# Side-chain replacements in a minibinder against a bacterial B12-binding domain-containing protein

The target was a bacterial B12-binding domain-containing protein.

Target sequence: MLTAAEAVEAGMAIMEPYLIKEGVKEVKGKVVMATVEKDLHDIGKNLVSIMLKGAGFTVVDLGVDVPADRIVEVAEEEGAGLIGLSALLNTTMTGMGKVIAILEQKELRERIKVMIGGAPTSEDFAREIRADAYGKDAFAAIREAEALLKK

Starting binder sequence: SLSKKEKKKLKKKRLKELKKKMKKLDKEPIETPEDVMEVAQALVDFAELHGDDKEAQRIARRLLVKLKKFVEEKEAEEAASQ

Computed backbone of the complex, before any changes:
Amino acid sequence: MLTAAEAVEAGMAIMEPYLIKEGVKEVKGKVVMATVEKDLHDIGKNLVSIMLKGAGFTVVDLGVDVPADRIVEVAEEEGAGLIGLSALLNTTMTGMGKVIAILEQKELRERIKVMIGGAPTSEDFAREIRADAYGKDAFAAIREAEALLKK
Amino acid sequence: SLSKKEKKKLKKKRLKELKKKMKKLDKEPIETPEDVMEVAQALVDFAELHGDDKEAQRIARRLLVKLKKFVEEKEAEEAASQ
Repeated sequence: MLTAAEAVEAGMAIMEPYLIKEGVKEVKGKVVMATVEKDLHDIGKNLVSIMLKGAGFTVVDLGVDVPADRIVEVAEEEGAGLIGLSALLNTTMTGMGKVIAILEQKELRERIKVMIGGAPTSEDFAREIRADAYGKDAFAAIREAEALLKK
Repeated sequence: SLSKKEKKKLKKKRLKELKKKMKKLDKEPIETPEDVMEVAQALVDFAELHGDDKEAQRIARRLLVKLKKFVEEKEAEEAASQ
């Protein structure tokens, strides 16, 4: 039997070339996407990445289980204005605050914005860790990325 | 504790609401890239809830077939017009 995850992955493979082909041609900015350390879930992140590409964003996807200092390092190296963080476990989402703390330590906080998402996250949690935005779904992620990278 | 029990109840409620949304999408045609994205988002939401609901799984498969058919029809339309 095909699991829900396998079904979604098959659907994403079918829709990705279509959405990119039909997408916005204007380049809107660069986003680093990652699932936080000790978390291996990537399905929601991958959808967000596809939809951001279709909306005109350049996406550098670091995959899963990515240490916080590596996320900040790549965002700085790539000149990204936005980091999108994903977690699907209550125990791993607490690592999202580490990314923000490292940005503050390196004095990058004003140049690089942070958006968070994933089932255990919330608007309240985003405020608690001082993330710049919360994306409840991929549509919200696009709207927030547009707002945060508008300059 | 009470927060664990309430989290489980909320998850059941979210699955019920998602299933209703998926049924509605199943009845609607896919006509635009935005429709494709809406269906895809619903499928991701279902996968992330770790749904083992058999009816919801059947709806998910139908939505995937519908997505595939739509994309194939659009590719065929472009080929015919070139």

Every structure here was computed, and every statement about binding was inferred from those models rather than measured.

## The binder's second and third helices

Trial 1 made the replacement P33→D in the binder and was predicted to bind worse than the template, the best design so far. P33, in helix 2, had rested against target Y18 and E22, whereas the variant could not be placed reliably. Aspartate probably suited this spot poorly, trading a nonpolar ring for a negative charge beside a glutamate.

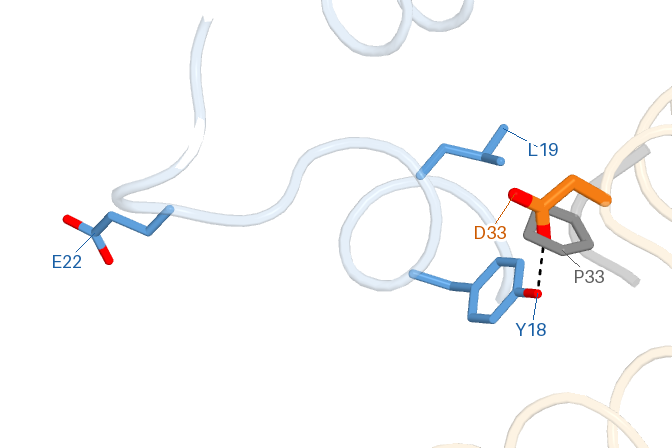
Binder P33→D near target Y18, L19 and E22, with the old side chain gray, the new one orange and target residues blue. Only one of the repeated predictions is pictured each time, with dashes for its possible hydrogen bonds; the description keeps to bonds found in a majority of the models.

Trial 2 combined A40→Y, V44→A, R61→A and F70→N, and computed binding fell sharply. In the binder, A40 had touched target M15, V44 had met I43 and L47, and F70 had lain against Y18, while R61 only grazed M1 and L2. The variant's position was uncertain. Crowding and lost nonpolar contact were both plausible, but no single replacement could be blamed.

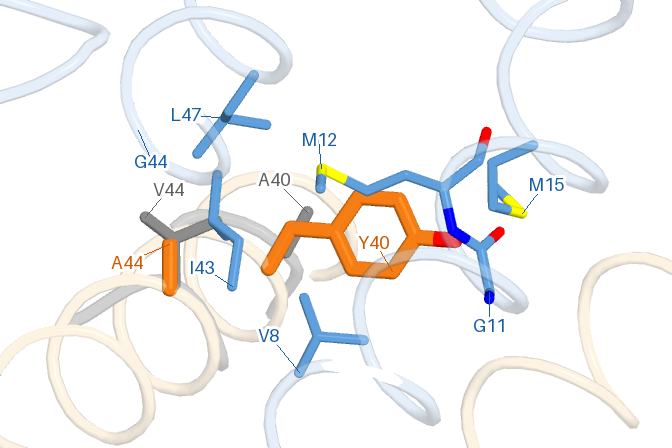
Binder A40→Y and V44→A among target V8, M15, I43 and L47.

In trial 3, H50→E was expected to enhance affinity, and it entered the template. Binder H50 had brushed target L88, and the glutamate brushed target H41 instead. Binder A40 also gained contact with target L47. These small differences did not clearly explain the gain.

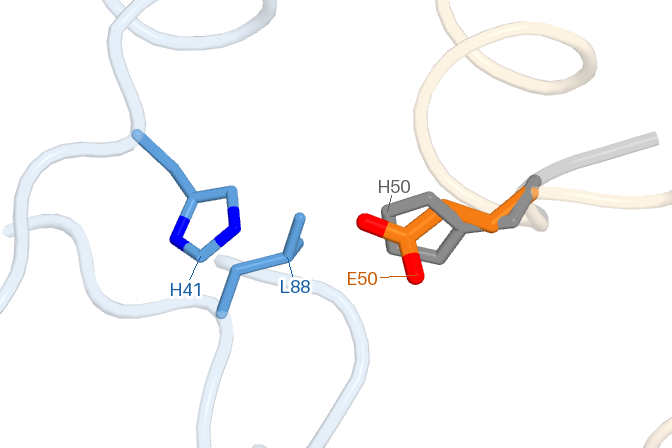
Binder H50→E near target H41 and L88.

Trial 4, V71→W, was predicted to weaken binding greatly. The valine, in binder helix 3, had fitted against target I14 and Y18, but the tryptophan variant found no dependable placement. Its large ring system was probably too bulky for the site.

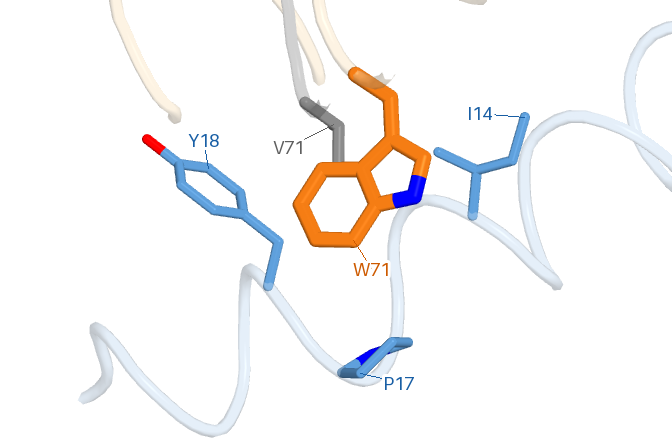
Binder V71→W beside target I14, P17 and Y18.

With A40→D in trial 5, the modelled interface deteriorated badly. Binder A40 had sat against target M15 and L47, and the variant's binding mode was unresolved. A carboxylate between such greasy side chains would probably have shed water without finding a polar partner.

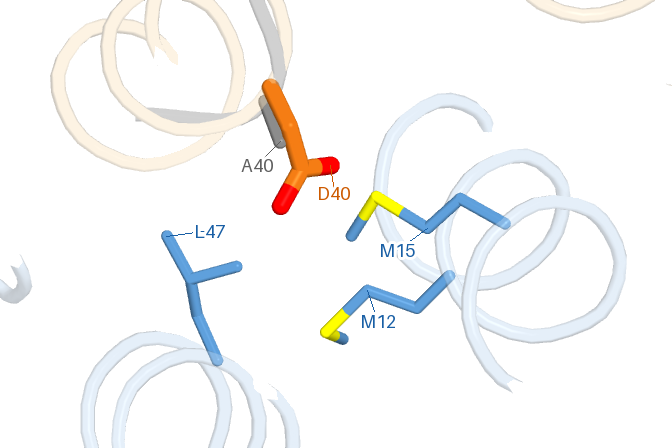
Binder A40→D, laid onto the template's pose, near target M12, M15 and L47.

## The rim around target Y18, K21 and E22

Trial 6 introduced E78→V, and computed binding went down. The glutamate, in binder helix 3, had lain against target K21 and formed a salt bridge with it. Valine hardly reached the lysine, so losing the charge pair was the likely cost.

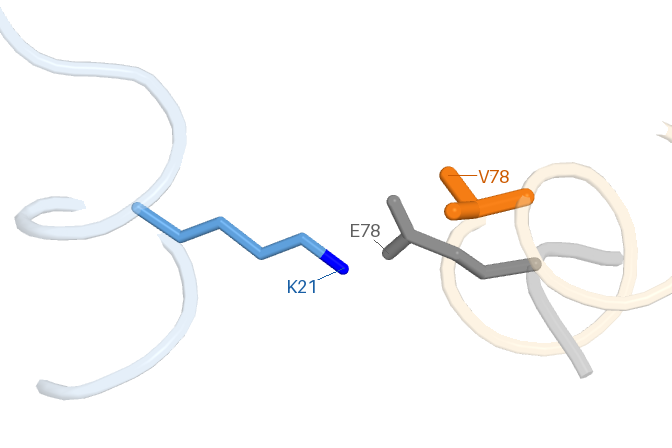
Binder E78→V next to target K21.

Trial 7 brought together F46→L, A47→K, V71→L and E78→K, and was predicted to bind worse. Binder L46 kept the contact with target A4, binder K47 reached target A5 and I43 instead of A4, and binder L71 added target M15 to I14 and Y18. Binder K78, however, put a positive charge near target K21 in place of the salt bridge. That repulsion may have outweighed the new contacts, though it was not tested alone.

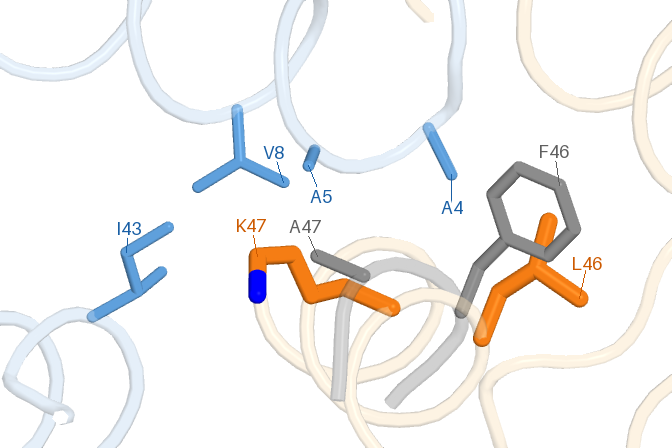
Binder A47→K and F46→L near target A4, A5, V8 and I43.

In trial 8, K74→F was expected to reduce affinity. Like the lysine, the phenylalanine touched target Y18, and it also reached target E22, while binder R14 gained a hydrogen bond to the backbone of target A119. More contact thus brought no benefit, perhaps because a positive side chain suited the vicinity of E22 better than an aromatic ring.

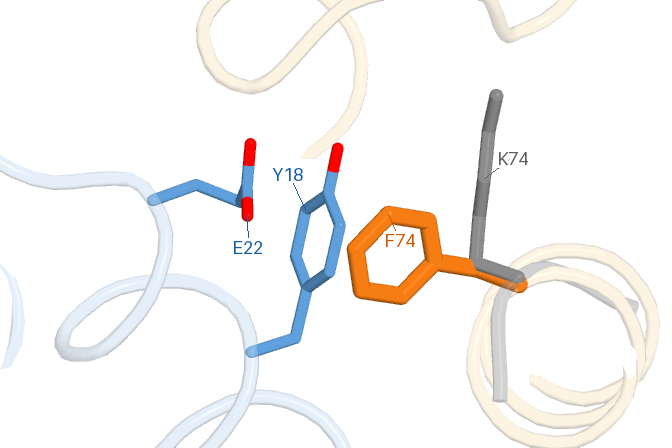
Binder K74→F beside target Y18 and E22.

Trial 9 joined P33→D, A47→G, E48→G and E78→Q, and computed binding dropped steeply. In the template, binder P33 had met target Y18 and E22, and binder A47 had met target A4. Binder E48 had hydrogen-bonded to the backbone of target G44 and touched L88, and binder E78 had paired with target K21. The variant could not be positioned with confidence. Adjacent glycines may also have loosened helix 2, but the effects were inseparable.

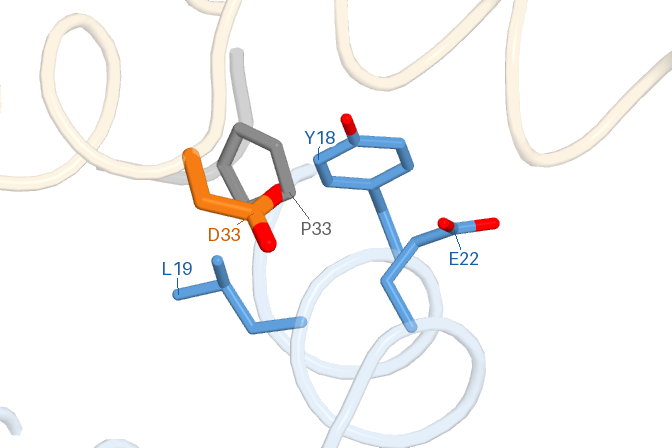
Binder P33→D from the combined variant, laid onto the template's pose, near target Y18, L19 and E22.

Trial 10 applied P33→D alone to the template carrying E50, and it was predicted to bind far worse. Again, the proline's contacts with target Y18 and E22 gave way to an uncertain placement. Aspartate had now fared poorly in both backgrounds, consistent with a dislike of negative charge here.

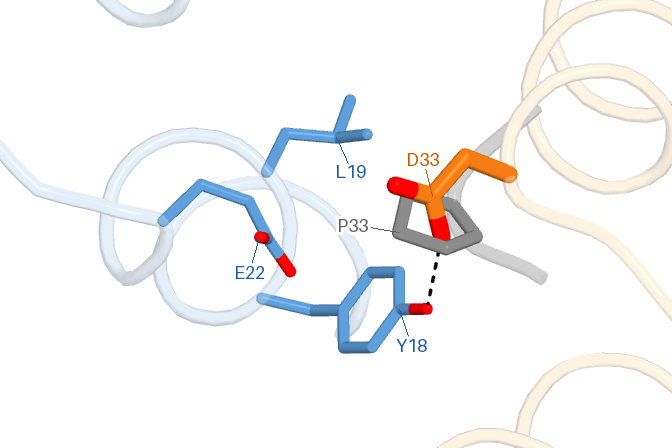
Binder P33→D beside target Y18, L19 and E22.

## The target loops at A119 and L88

Trial 11, R14→H, left computed binding essentially unchanged, and the template stayed as it was. The arginine, in binder helix 1, had only skimmed target A119, and histidine made no lasting contact. This position apparently contributed little.

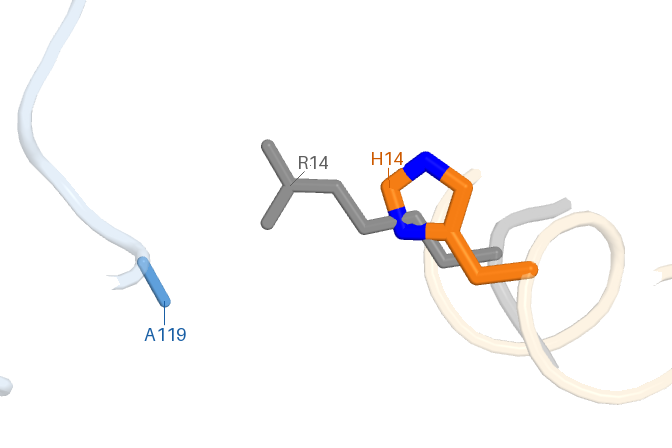
Binder R14→H near target A119.

The modelled interface deteriorated with E48→Y in trial 12. The tyrosine kept both the hydrogen bond to the target's G44 backbone and the contact with L88, and added target I43. Elsewhere, binder P33 lost touch with target E22. The local contacts did not explain the decline, although glutamate may simply have been the better partner for that backbone.

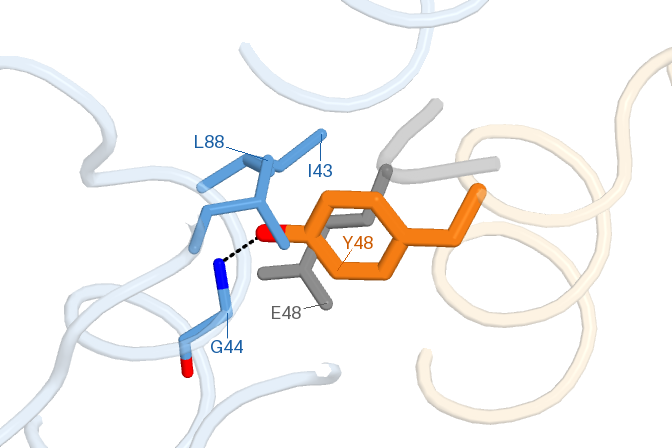
Binder E48→Y among target I43, G44 and L88.

## Along the target's N-terminal stretch

In trial 13, V36→L was predicted to strengthen binding, and it joined E50 in the template. Binder V36 had nestled against target M15, Y18 and L19, yet the leucine made no steady contact, because the binder shifted. Binder P33 exchanged target E22 for L19, binder M37 exchanged target F139 for M15, binder A40 left target M15, and binder Q57 reached target T3. The benefit seemed to come from this repositioning rather than from any contact by leucine itself.

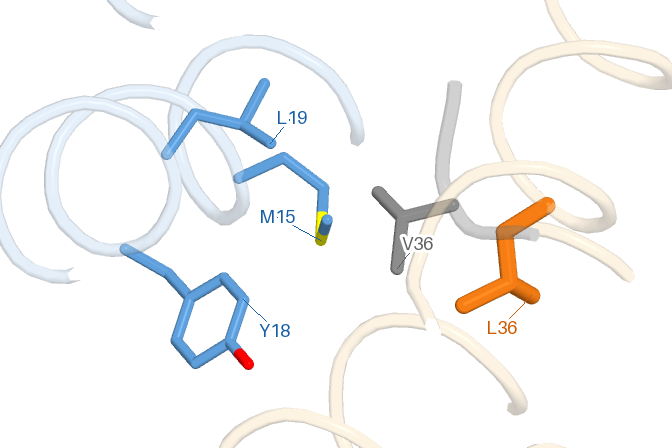
Binder V36→L near target M15, Y18 and L19.

Trial 14 combined E50→R, Q57→F, K68→V and F70→I, and was expected to reduce affinity severely. Binder E50 had lacked a stable partner, but binder Q57 had touched target T3 and A4, binder K68 target I14, and binder F70 target M15 and Y18. No trustworthy arrangement emerged. Reshaping so much of helix 3's face may have spoiled the fit, though the cause was not isolated.

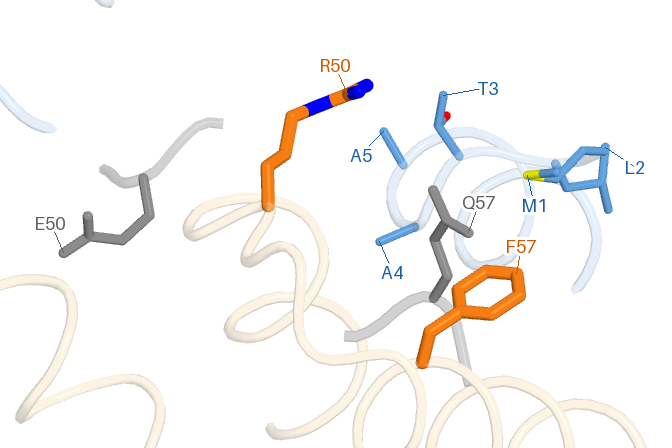
Binder Q57→F and E50→R, laid onto the template's pose, with target M1 through A5.

Computed binding went down in trial 15, which made the replacement E75→M. The glutamate had no steady partner, whereas methionine reached target Y18. The binder also moved: its L36 met target M15, Y18 and L19, while its P33, M37 and Q57 lost target L19, M15 and T3, respectively. Whether this partial reversal of trial 13's shift caused the decline was unclear.

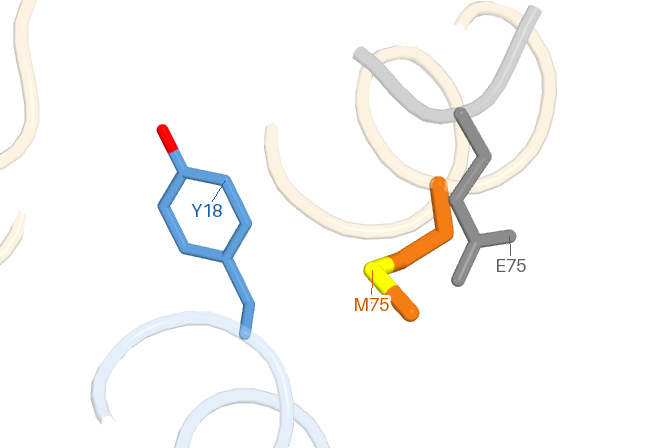
Binder E75→M beside target Y18.

Trial 16, R61→Q, was predicted to bind about as well as the template and was not kept. The arginine's hydrogen bond to the backbone of target L2 disappeared, and glutamine found no lasting partner. The binder shifted with the same gains and losses as in trial 15, suggesting that neither this bond nor that movement was decisive alone.

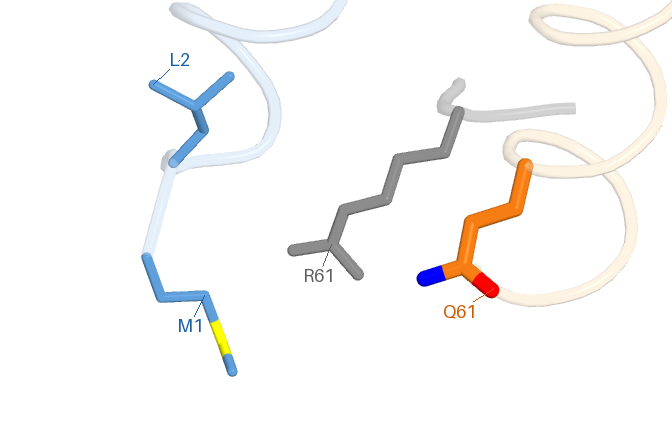
Binder R61→Q near target M1 and L2.

In trial 17, V44→G was predicted to weaken binding drastically. Binder V44 had pressed against target I43, but glycine only grazed I43 and V8. The same shift recurred, and since it had accompanied a neutral result in trial 16, the likelier causes were a gap in the nonpolar interface and a less stable helix.

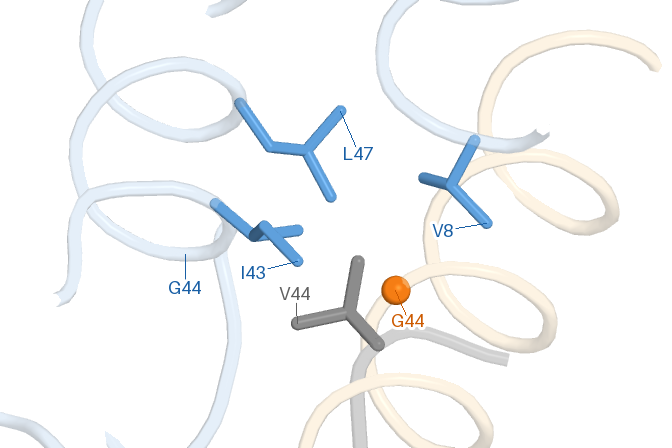
Binder V44→G among target V8, I43, G44 and L47.

Trial 18 introduced M37→I, E38→G, E48→Y and F70→D, and the modelled interface deteriorated greatly. Binder M37 had contacted target M15, L19 and M51, and binder E38 target F139. Binder E48 had engaged target G44 and L88, and binder F70 had covered target M15 and Y18. The variant's placement was unreliable. Aspartate on that nonpolar patch was one suspect, but E48→Y had already been unfavorable alone.

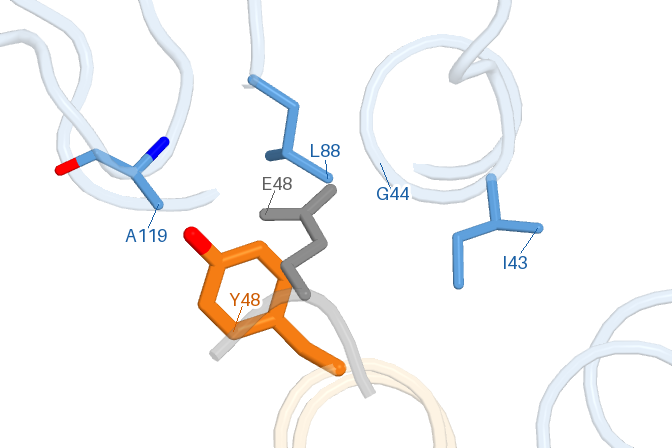
Binder E48→Y from the combined variant, laid onto the template's pose, near target I43, G44, L88 and A119.

Trial 19 combined L43→V, Q57→G, V65→A and E75→M, and was predicted to bind better, so all four were kept. Binder V43 preserved the contact with target V8, while binder G57 only skimmed target L2, T3 and A4. Binder position 65 had no steady contact before or after. Binder M75 reached target Y18, and binder R61 gained contact with target L2. Smaller side chains may have eased the fit, but none could take the credit. E75→M had been unfavorable alone, so its effect may have depended on its companions.

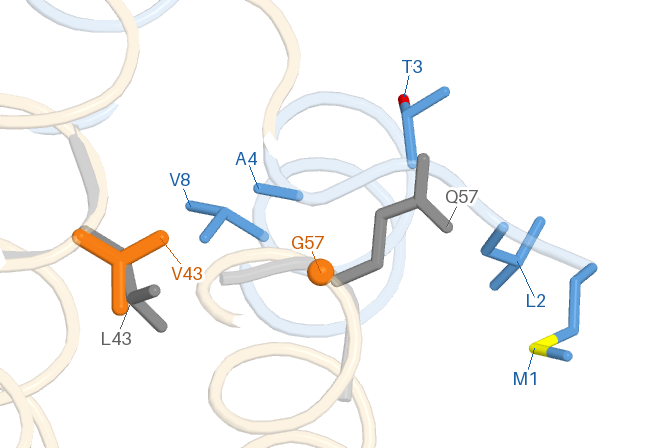
Binder Q57→G and L43→V near target M1 through A4 and V8.

## What the target favored

The best design overall came from trial 19 and carried V36→L, L43→V, H50→E, Q57→G, V65→A and E75→M. It was predicted to bind far better than the starting binder, with a confidently modelled interface.

Its sequence: SLSKKEKKKLKKKRLKELKKKMKKLDKEPIETPEDLMEVAQAVVDFAELEGDDKEAGRIARRLLAKLKKFVEEKMAEEAASQ

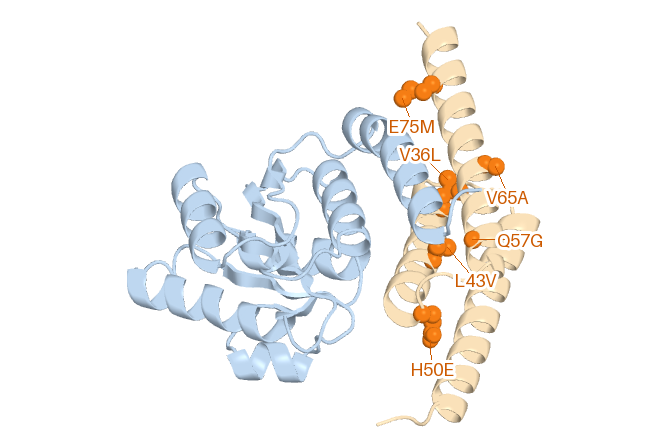
The whole final complex, with the target pale blue, the binder pale orange and side chains differing from the start shown as orange spheres.

The predictions favored a closely fitted nonpolar face on binder helices 2 and 3. In the best design, binder P33, F70, V71, K74 and M75 surrounded target Y18, binder M37 and L67 met target M15, and binder V43 and V44 covered target V8. Single replacements supported proline at binder position 33, a small uncharged residue at 40, and a medium nonpolar side chain such as valine at 44 and 71.

Around that face, the models preferred charged residues: binder E48 bonding to the target's G44 backbone, binder E78 pairing with target K21 despite nearby E22, and lysine at binder position 74. Binder Q41 also bonded to the target's A138 backbone, but was never varied. Leucine at binder position 36 and glutamate at 50 were favored without steady contacts of their own.

The predictions argued against aspartate at binder positions 33 and 40, glycine at 44, tryptophan at 71, aromatic replacements at 48 and 74, and giving up the negative charge at 78. Extra contacts alone were no guarantee of better computed binding.